Mutating a nanobody against Shewanella FliT

The target is the flagellar protein FliT from Shewanella: MSESINAHAELQLVNKLVHETLSHLDTVVGNLDESEELASILQELINRRQELLLQWLPDTTQDDVTLLTEQQKLSLTFEQCVANVRQQYANELALRKSNTSKVNLYKTLDANR

The starting nanobody, numbered sequentially along its chain, is: QVQLVESGGGSVQAGGSLRLSCAASGQTSSIFAMGWFRQAPGKEREGVAALLVVLGKTYYADSVKGRFTVSLDNAKNTVYLQMNSLKPEDTALYYCAANTRVRTGLLSEESYDYWGQGTQVTVSA

Here is the predicted structure of the unmutated complex.
């Protein structure tokens, strides 16, 4: 039986998928349903990335310090990107709720004429 | 390029079980998701189940939830569809599909770039 997937190798693949998902999010601005699904995939990729980093740590050597430092910097970058995506989504939902409330108020006032 | 070959189709009585296999070859390290679709005569092809390869996340059509299970053997680059409690309405040509880029709507056929030839599943009353 092969224990075949190296946590480092899978980490590289997950990092690539995070980048692709972020790029895809940039191209679907304004499509709230697709943005929500991509954001969910992004969050799960980030969670998987965390798991792989934890699996990698027990096997690291002194020579791996540079690689771990690069991953830590990348983690901070990804945390900021995720926070930005979450804020954009929250802003869009808030804007939709505000517009719905204005329309409902307008309909109520019109009906009382 | 990714090539997909389905197997495991056949005939079974209602209530029975079958396991379909889909062996992937070619540039399989690029696969993002694999899915199972089916098409009954005179009907549109519909998504049945899907799996995100790296994440292990699974998706099922409502009509098969609790009866079908999709799984992956990474060492063999093979995805399986375990079909239990089969019904006559499950009779269809079953297709395996794959994609190599991040996509949404994983039970929609337009999300997939590569397709197998299909394997027939027939469930008799």
């Amino acid at each position: 039986m092969s224990e075949s997937i190296n946590a480092h190798a899978e980490l590289q693949l997950v990092n690539k998928l995070v980048h692709e998902t972020l790029s895809h999010l940039d191209t679907v601005v304004g499509n709230l349903d697709e943005s929500e699904e991509l954001a969910s995939i992004l969050q799960e990729l980030i969670n998987r990335r965390q798991e792989l980093l934890l699996q990698w740590l027990p096997d690291t050597t002194q020579d791996d310090v540079t690689l771990l430092t690069e991953q830590q910097k990348l983690s901070l970058t990804f945390e900021q990107c995720v926070a930005n995506v979450r804020q954009q989504y929250a802003n869009e939902l808030a804007l939709r709720k505000s517009n719905t409330s204005k329309v409902n108020l307008y309909k109520t006032l019109d009906a009382n004429r | 390029q990714v090539q997909l070959v389905e197997s495991g189709g056949g005939s079974v009585q209602a209530g029975g079980s079958l396991r379909l296999s889909c062996a992937a070859s070619g540039q399989t390290s690029s696969i993002f998701a694999m899915g199972w679709f089916r098409q009954a005569p005179g009907k549109e092809r519909e998504g049945v189940a899907a799996l995100l390869v790296v994440l292990g996340k699974t998706y099922y059509a409502d009509s098969v939830k609790g009866r079908f299970t999709v799984s992956l053997d990474n060492a063999k680059n093979t995805v399986y569809l375990q079909m239990n409690s089969l019904k006559p309405e499950d009779t269809a040509l079953y297709y395996c599909a794959a994609n190599t880029r991040v996509r949404t709507g994983l039970l929609s056929e337009e999300s997939y770039d590569y397709w197998g030839q299909g394997t027939q599943v027939t469930v008799s009353a």

None of these binders has been made or tested, so every structure and binding effect here is a prediction.

1. Our first mutant carries S29D, F32N and R103I, and the predicted effect is strongly negative. In the starting nanobody, our baseline, F32 in CDR1 rests against target I41, while S29 and R103 only graze target L13 and I41. The mutant has no reliable pose. Trading a hydrophobic ring for a small amide is a plausible cause, though the three mutations cannot be separated.

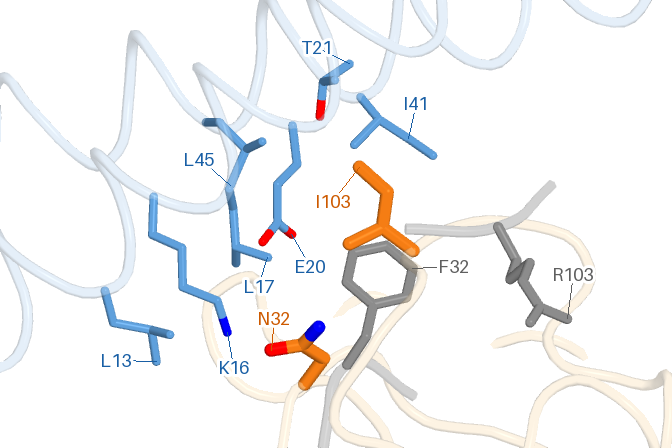
R103I and F32N near target L17, E20 and I41, with old side chains gray, new ones orange and target residues blue. These views use one predicted model apiece and draw its polar contacts as dashes; the text follows the consensus of the predictions, so the two can differ.

2. Next come K57G and G105F, which are expected to hurt badly. K57 in CDR2 forms a salt bridge with target E44, and the backbone of G105 in CDR3 hydrogen-bonds to target E37. Glycine cannot make that bridge, and the model finds no convincing placement for the mutant.

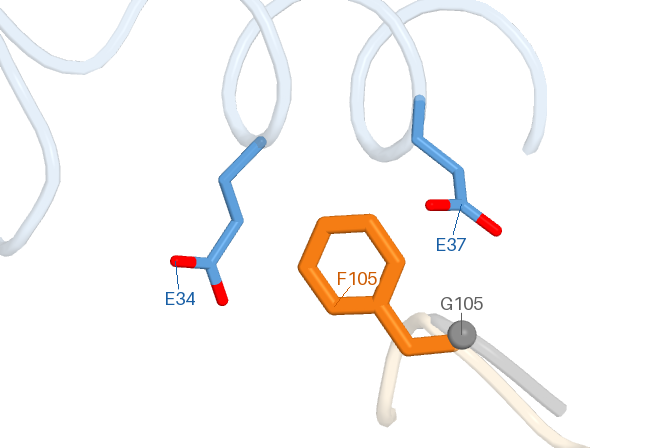
G105F beside target E34 and E37.

3. K57R with R101E gives a predicted gain. Arginine keeps the bridge to target E44, packs against it and S40, and hydrogen-bonds to S40, including its backbone. Its broad guanidinium group offers more hydrogen-bond donors than lysine, which may explain this. Position 101 only brushes target E20 before and after, while the binder's V102 gains contact with target T21. This mutant becomes the baseline.

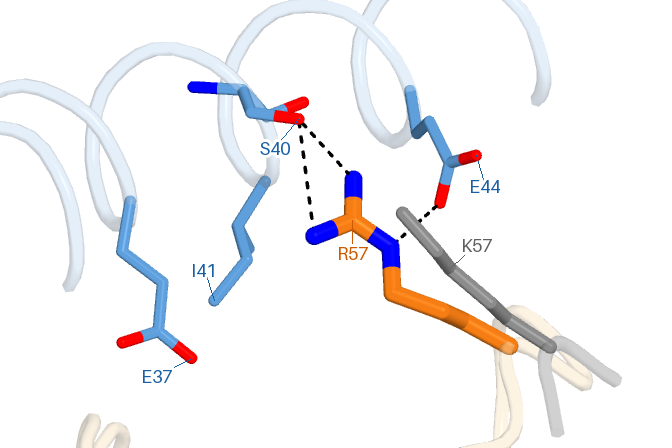
K57R with target E37, S40, I41 and E44.

4. The mutant with V54N, R57Y and T104I is far inferior by the score. In the baseline, V54 sits on target L13 and L17, and T104 lies against target E34, E37 and L38, hydrogen-bonding to E34. No dependable pose emerges. We might suspect the polar amide facing two leucines, or the missing charge at 57.

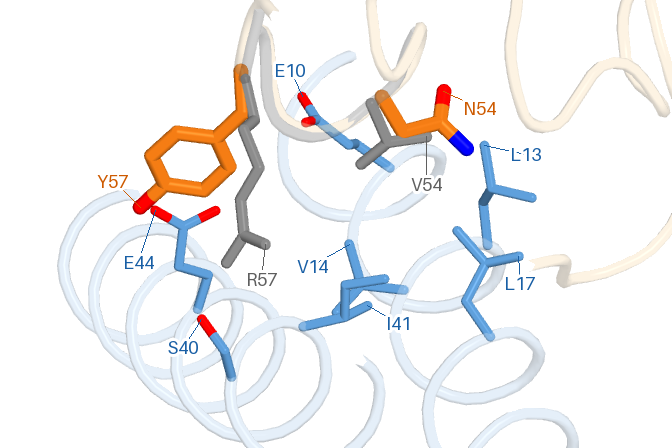
R57Y and V54N, laid onto the baseline pose, near target L13, L17, S40 and E44.

5. Now take V54D, L55M, R57G and Y59W, all in CDR2: a large predicted loss. The baseline's L55 lies against target E44 and L45, and Y59 skims target E37 and I41. The mutant's placement is uncertain, but a charge facing the leucines and the removal of the arginine both look costly.

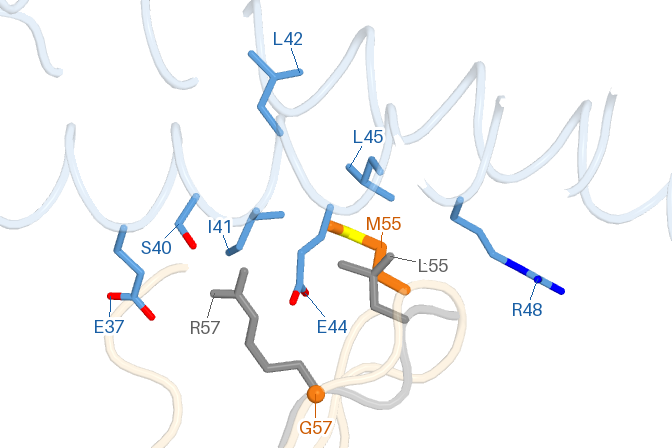
L55M and R57G, laid onto the baseline pose, near target S40, E44 and L45.

6. For L55Y with G105K, the predicted effect is sharply negative, with no trustworthy pose. Tyrosine may be too bulky for leucine's place against target E44 and L45. We cannot separate that from putting lysine where glycine's backbone bonds to target E37.

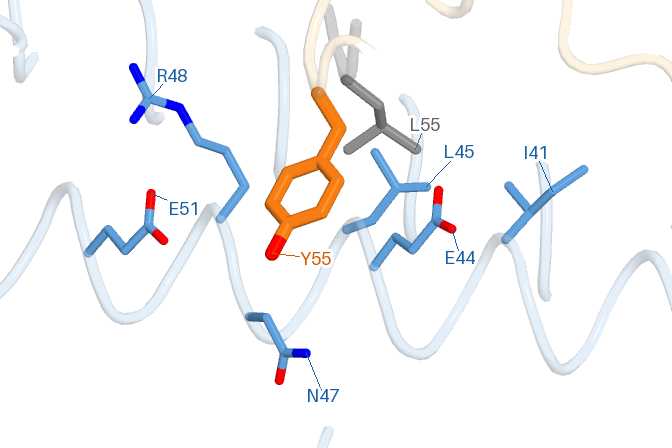
L55Y near target E44, L45 and R48.

7. Y59M and G105R are expected to make little difference, and the baseline stays. M59 loses tyrosine's faint contacts, and R105 merely grazes target E37 instead of hydrogen-bonding to it. So glycine at 105 appears dispensable, and a positive charge near this acidic patch brings no evident reward.

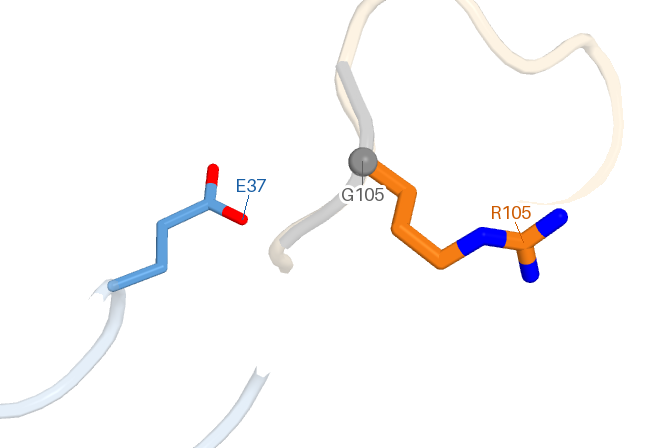
G105R beside target E37.

8. Combining F32V, L52M, L55W and R57N brings a heavy predicted loss. The baseline's F32 spans target L17 and I41, and L52 lightly touches I41. The mutant cannot be placed with confidence. It shrinks one hydrophobic contact, enlarges another and removes the charge facing target E44, and any of these could matter.

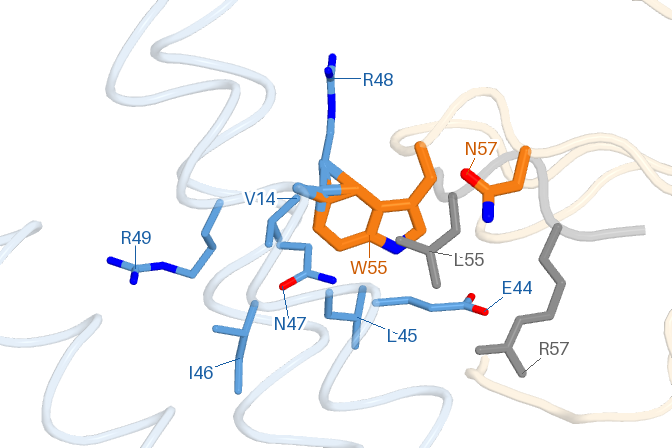
L55W and R57N near target E44, L45 and R48.

9. V54F, L55E and R57M are expected to hurt severely. Again there is no reliable pose to read. Judging from the baseline, a negative charge at 55 would sit beside target E44 just as the arginine that pairs with E44 disappears, so repulsion is a reasonable guess.

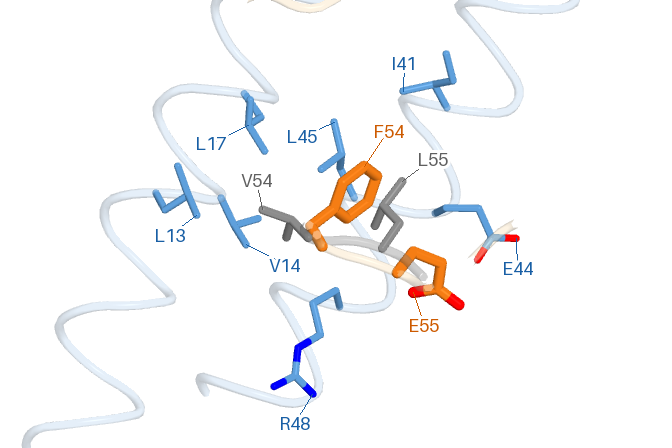
V54F and L55E near target L13, L17, E44 and L45.

10. With T28S, L55I, T100E and G105H, the predicted effect is positive. I55 preserves leucine's packing on target E44 and L45. Position 100, previously without steady contact, now hydrogen-bonds through its backbone to target K16, and the binder's Y59 gains a hydrogen bond to target E37. H105 gives up glycine's bond to E37 and grazes target E34, while position 28 stays off the interface. No single mutation can take the credit, and all four enter the baseline.

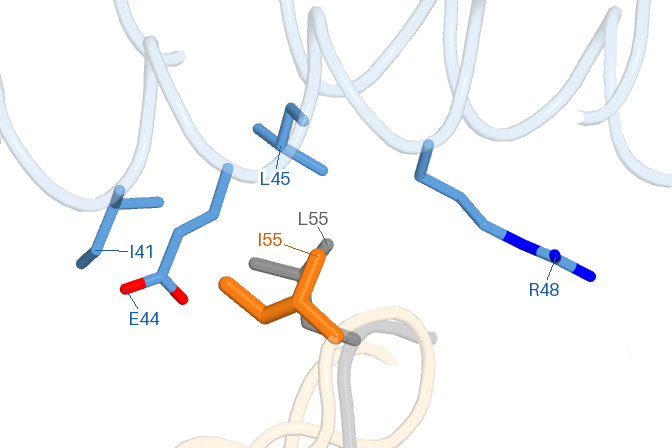
L55I with target I41, E44, L45 and R48.

11. S30L plus Y59N comes out far inferior by the score. L30 packs on target L13, which serine only brushed, but the shorter N59 loses tyrosine's hydrogen bond and packing at target E37. That loss may be the cause. When methionine was tolerated here in mutant 7, tyrosine had no such bond to lose.

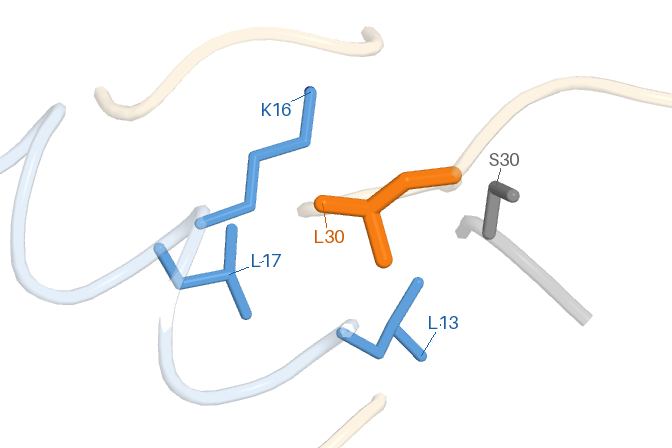
S30L near target L13, K16 and L17.

12. A steep predicted loss follows S30I, I55R, E101Q and V102Y. The baseline's V102 nestles against target L17, E20 and T21, with backbone hydrogen bonds to E20 and H24, while S30 and E101 are peripheral. The mutant has no credible pose. Tyrosine may overfill valine's site, or arginine may suit the surface at target L45 poorly.

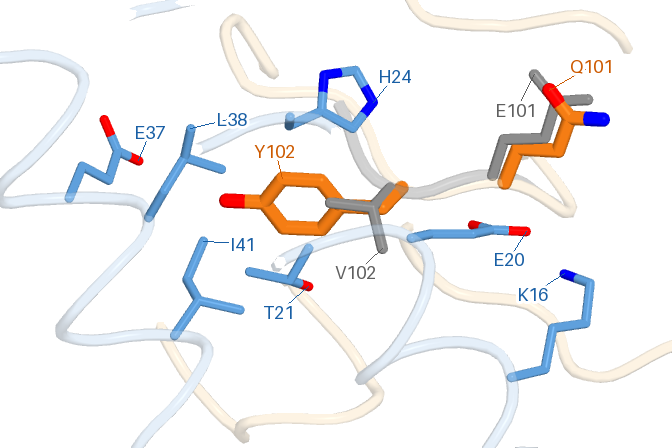
V102Y and E101Q, laid onto the baseline pose, near target E20, T21 and H24.

13. S29W, L52G, V54A and Y59E have a strongly negative predicted effect. G52 loses leucine's packing on target I41, E59 no longer holds target E37, A54 makes only light contacts, and W29 just skims target A9 and L13. Even the unchanged R57 loses its bonds to target S40 and E44. CDR2 seems to have loosened broadly, and new CDR3 contacts with target I41 and E34 do not compensate.

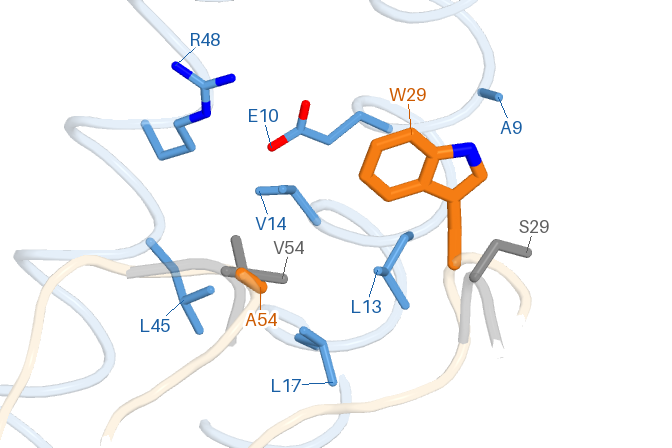
V54A and S29W near target A9, L13 and L17.

14. Together, F32W, R57K and V102N are expected to hurt greatly. Yet W32 packs on target L17 and I41, and K57 still bonds to target S40 and E44, though it leaves I41. N102 hydrogen-bonds to target T21 and H24 but loses valine's packing on L17 and T21 and its backbone bond to E20. Polar bonds may be a poor substitute for that packing, although the contacts do not fully explain so large a drop.

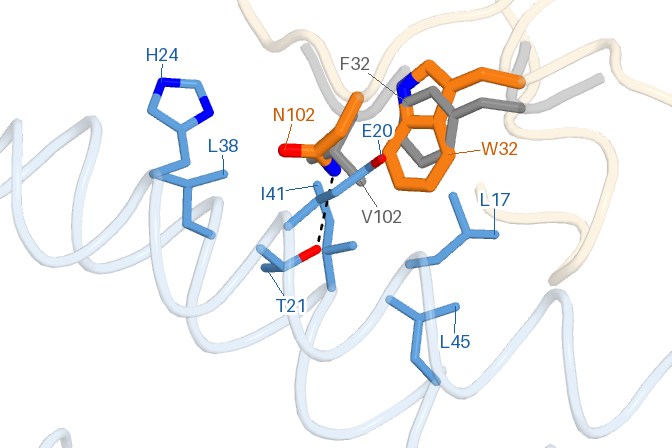
V102N and F32W near target L17, T21, H24 and I41.

15. R57L, T104S and H105F leave the mutant much inferior by the score. S104 keeps threonine's contacts with target E34 and L38, and F105 packs on E34. L57 touches target E44 but can form neither the salt bridge nor the bond to S40. The binder's Y59 and V102 also lose their bonds to target E37 and E20. These polar losses probably outweigh the added packing, including I55 against target R48.

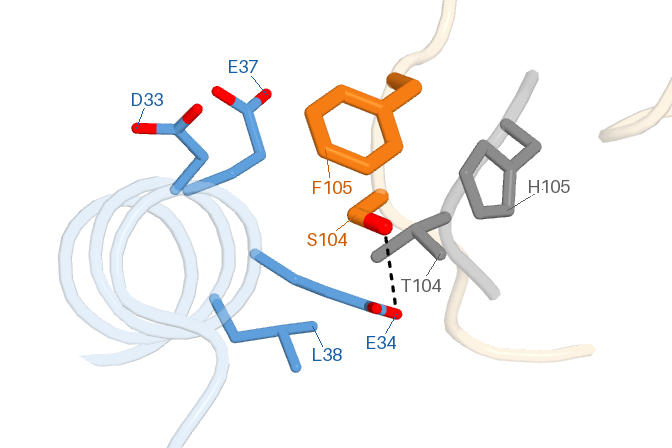
T104S and H105F near target E34, E37 and L38.

16. For F32H and V54L, we see a predicted loss. H32 still meets target L17, but with a more polar ring. The longer L54 leaves L17 and lies against target E10, L13 and V14. The binder's H105 gains a bond to target E34, while V102 loses target T21. Poorer hydrophobic cover of L17 is one possible explanation.

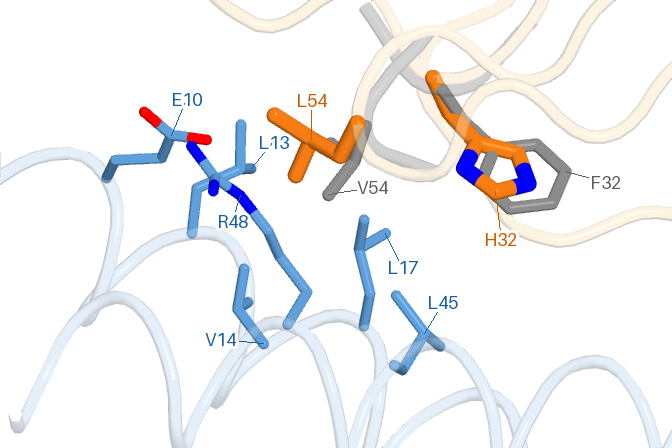
V54L and F32H near target E10, L13, V14 and L17.

17. I31L, T104L and Y112W are expected to help. L104 gives up threonine's hydrogen bond to target E34 but packs on E34, E37 and L38, and the binder's H105 now supplies a bond to E34. Leucine plausibly suits L38 and the carbon stems of the glutamates. L31 grazes target L13, position 112 still has no steady contact, and V102 loses target T21. We carry all three mutations into the baseline without knowing their separate shares.

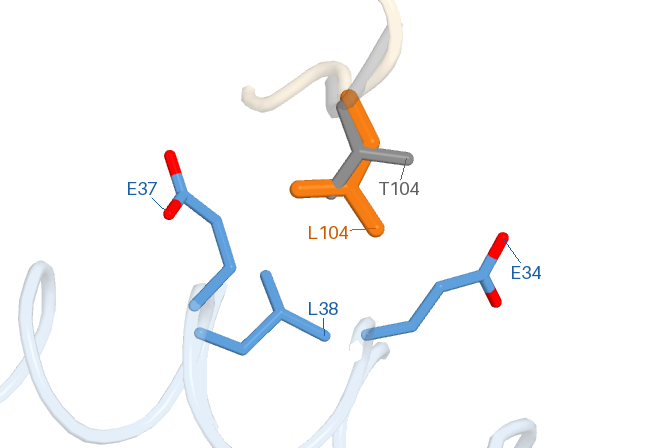
T104L with target E34, E37 and L38.

18. The predicted effect of V54A with E100T is neutral, so the baseline holds. Alanine trades valine's packing on target L13 and L17 for scattered light touches, which suggests that V54A was not the main problem in mutant 13. T100 keeps the backbone bond to target K16, so that bond does not need glutamate's charge.

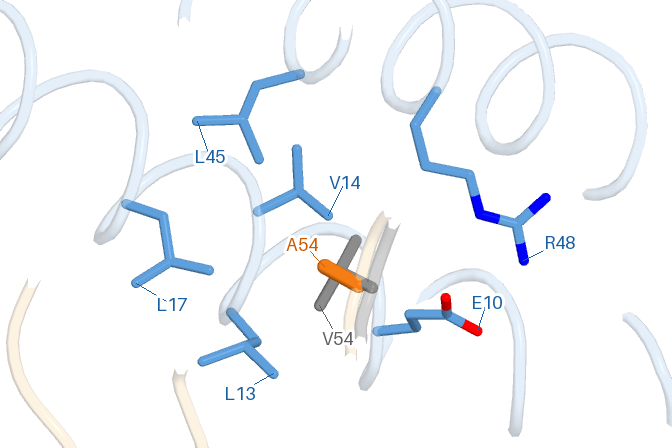
V54A near target L13, V14, L17 and L45.

19. L31I, F32Y, E100T and S111A yield neither a predicted gain nor a loss, and are not kept. Y32 lies on target L17 as phenylalanine does, position 31 still grazes target L13, the backbone bond to target K16 persists, and position 111 stays clear of the target. Unchanged contacts fit an unchanged outcome.

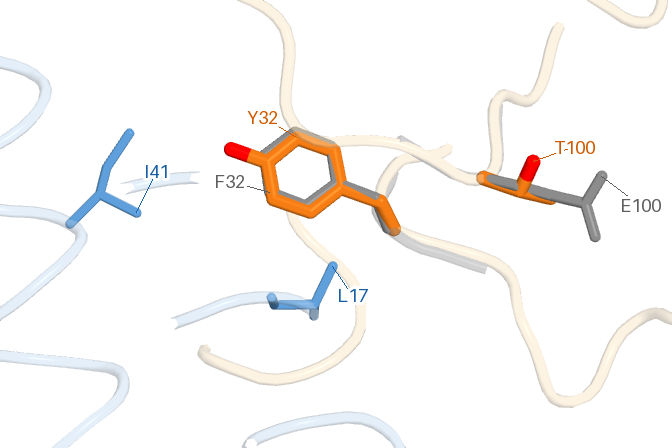
E100T and F32Y, shown with target L17 and I41.

The best design overall is mutant 17, which is far superior to the start by the computed score and has a confidently modelled interface. It carries T28S, I31L, L55I, K57R, T100E, R101E, T104L, G105H and Y112W.

Its sequence is: QVQLVESGGGSVQAGGSLRLSCAASGQSSSLFAMGWFRQAPGKEREGVAALLVVIGRTYYADSVKGRFTVSLDNAKNTVYLQMNSLKPEDTALYYCAANEEVRLHLLSEESWDYWGQGTQVTVSA

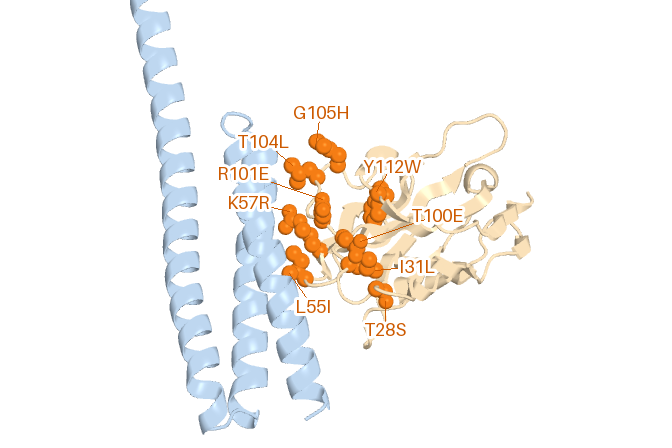
The final complex, with FliT pale blue, the nanobody pale orange and side chains that differ from the start as orange spheres.

So what does FliT want? The predictions favor hydrophobic cover for its helical face: phenylalanine or tyrosine at binder position 32 on target L17, leucine at 52 on I41, a small nonpolar residue at 54, and isoleucine or leucine at 55 on E44 and L45. In CDR3, they favor valine at 102 against target L17, E20 and H24, and leucine at 104 against E34, E37 and L38.

Around that core, they favor partners for the target's glutamates. The binder's R57 bridges target E37 and E44 and bonds to S40, Y59 bonds to E37, and H105 bonds to E34. Framework K76, never varied, pairs with target E10 but sits near the like charge of R48. Position 100 binds target K16 through its backbone and accepts glutamate or threonine.

The predictions argue against removing the positive charge at 57, putting bulky or polar residues at 54 or 102, and putting aromatic or charged ones at 55. Those mutations always came in combination, so the warnings are inferences about each position.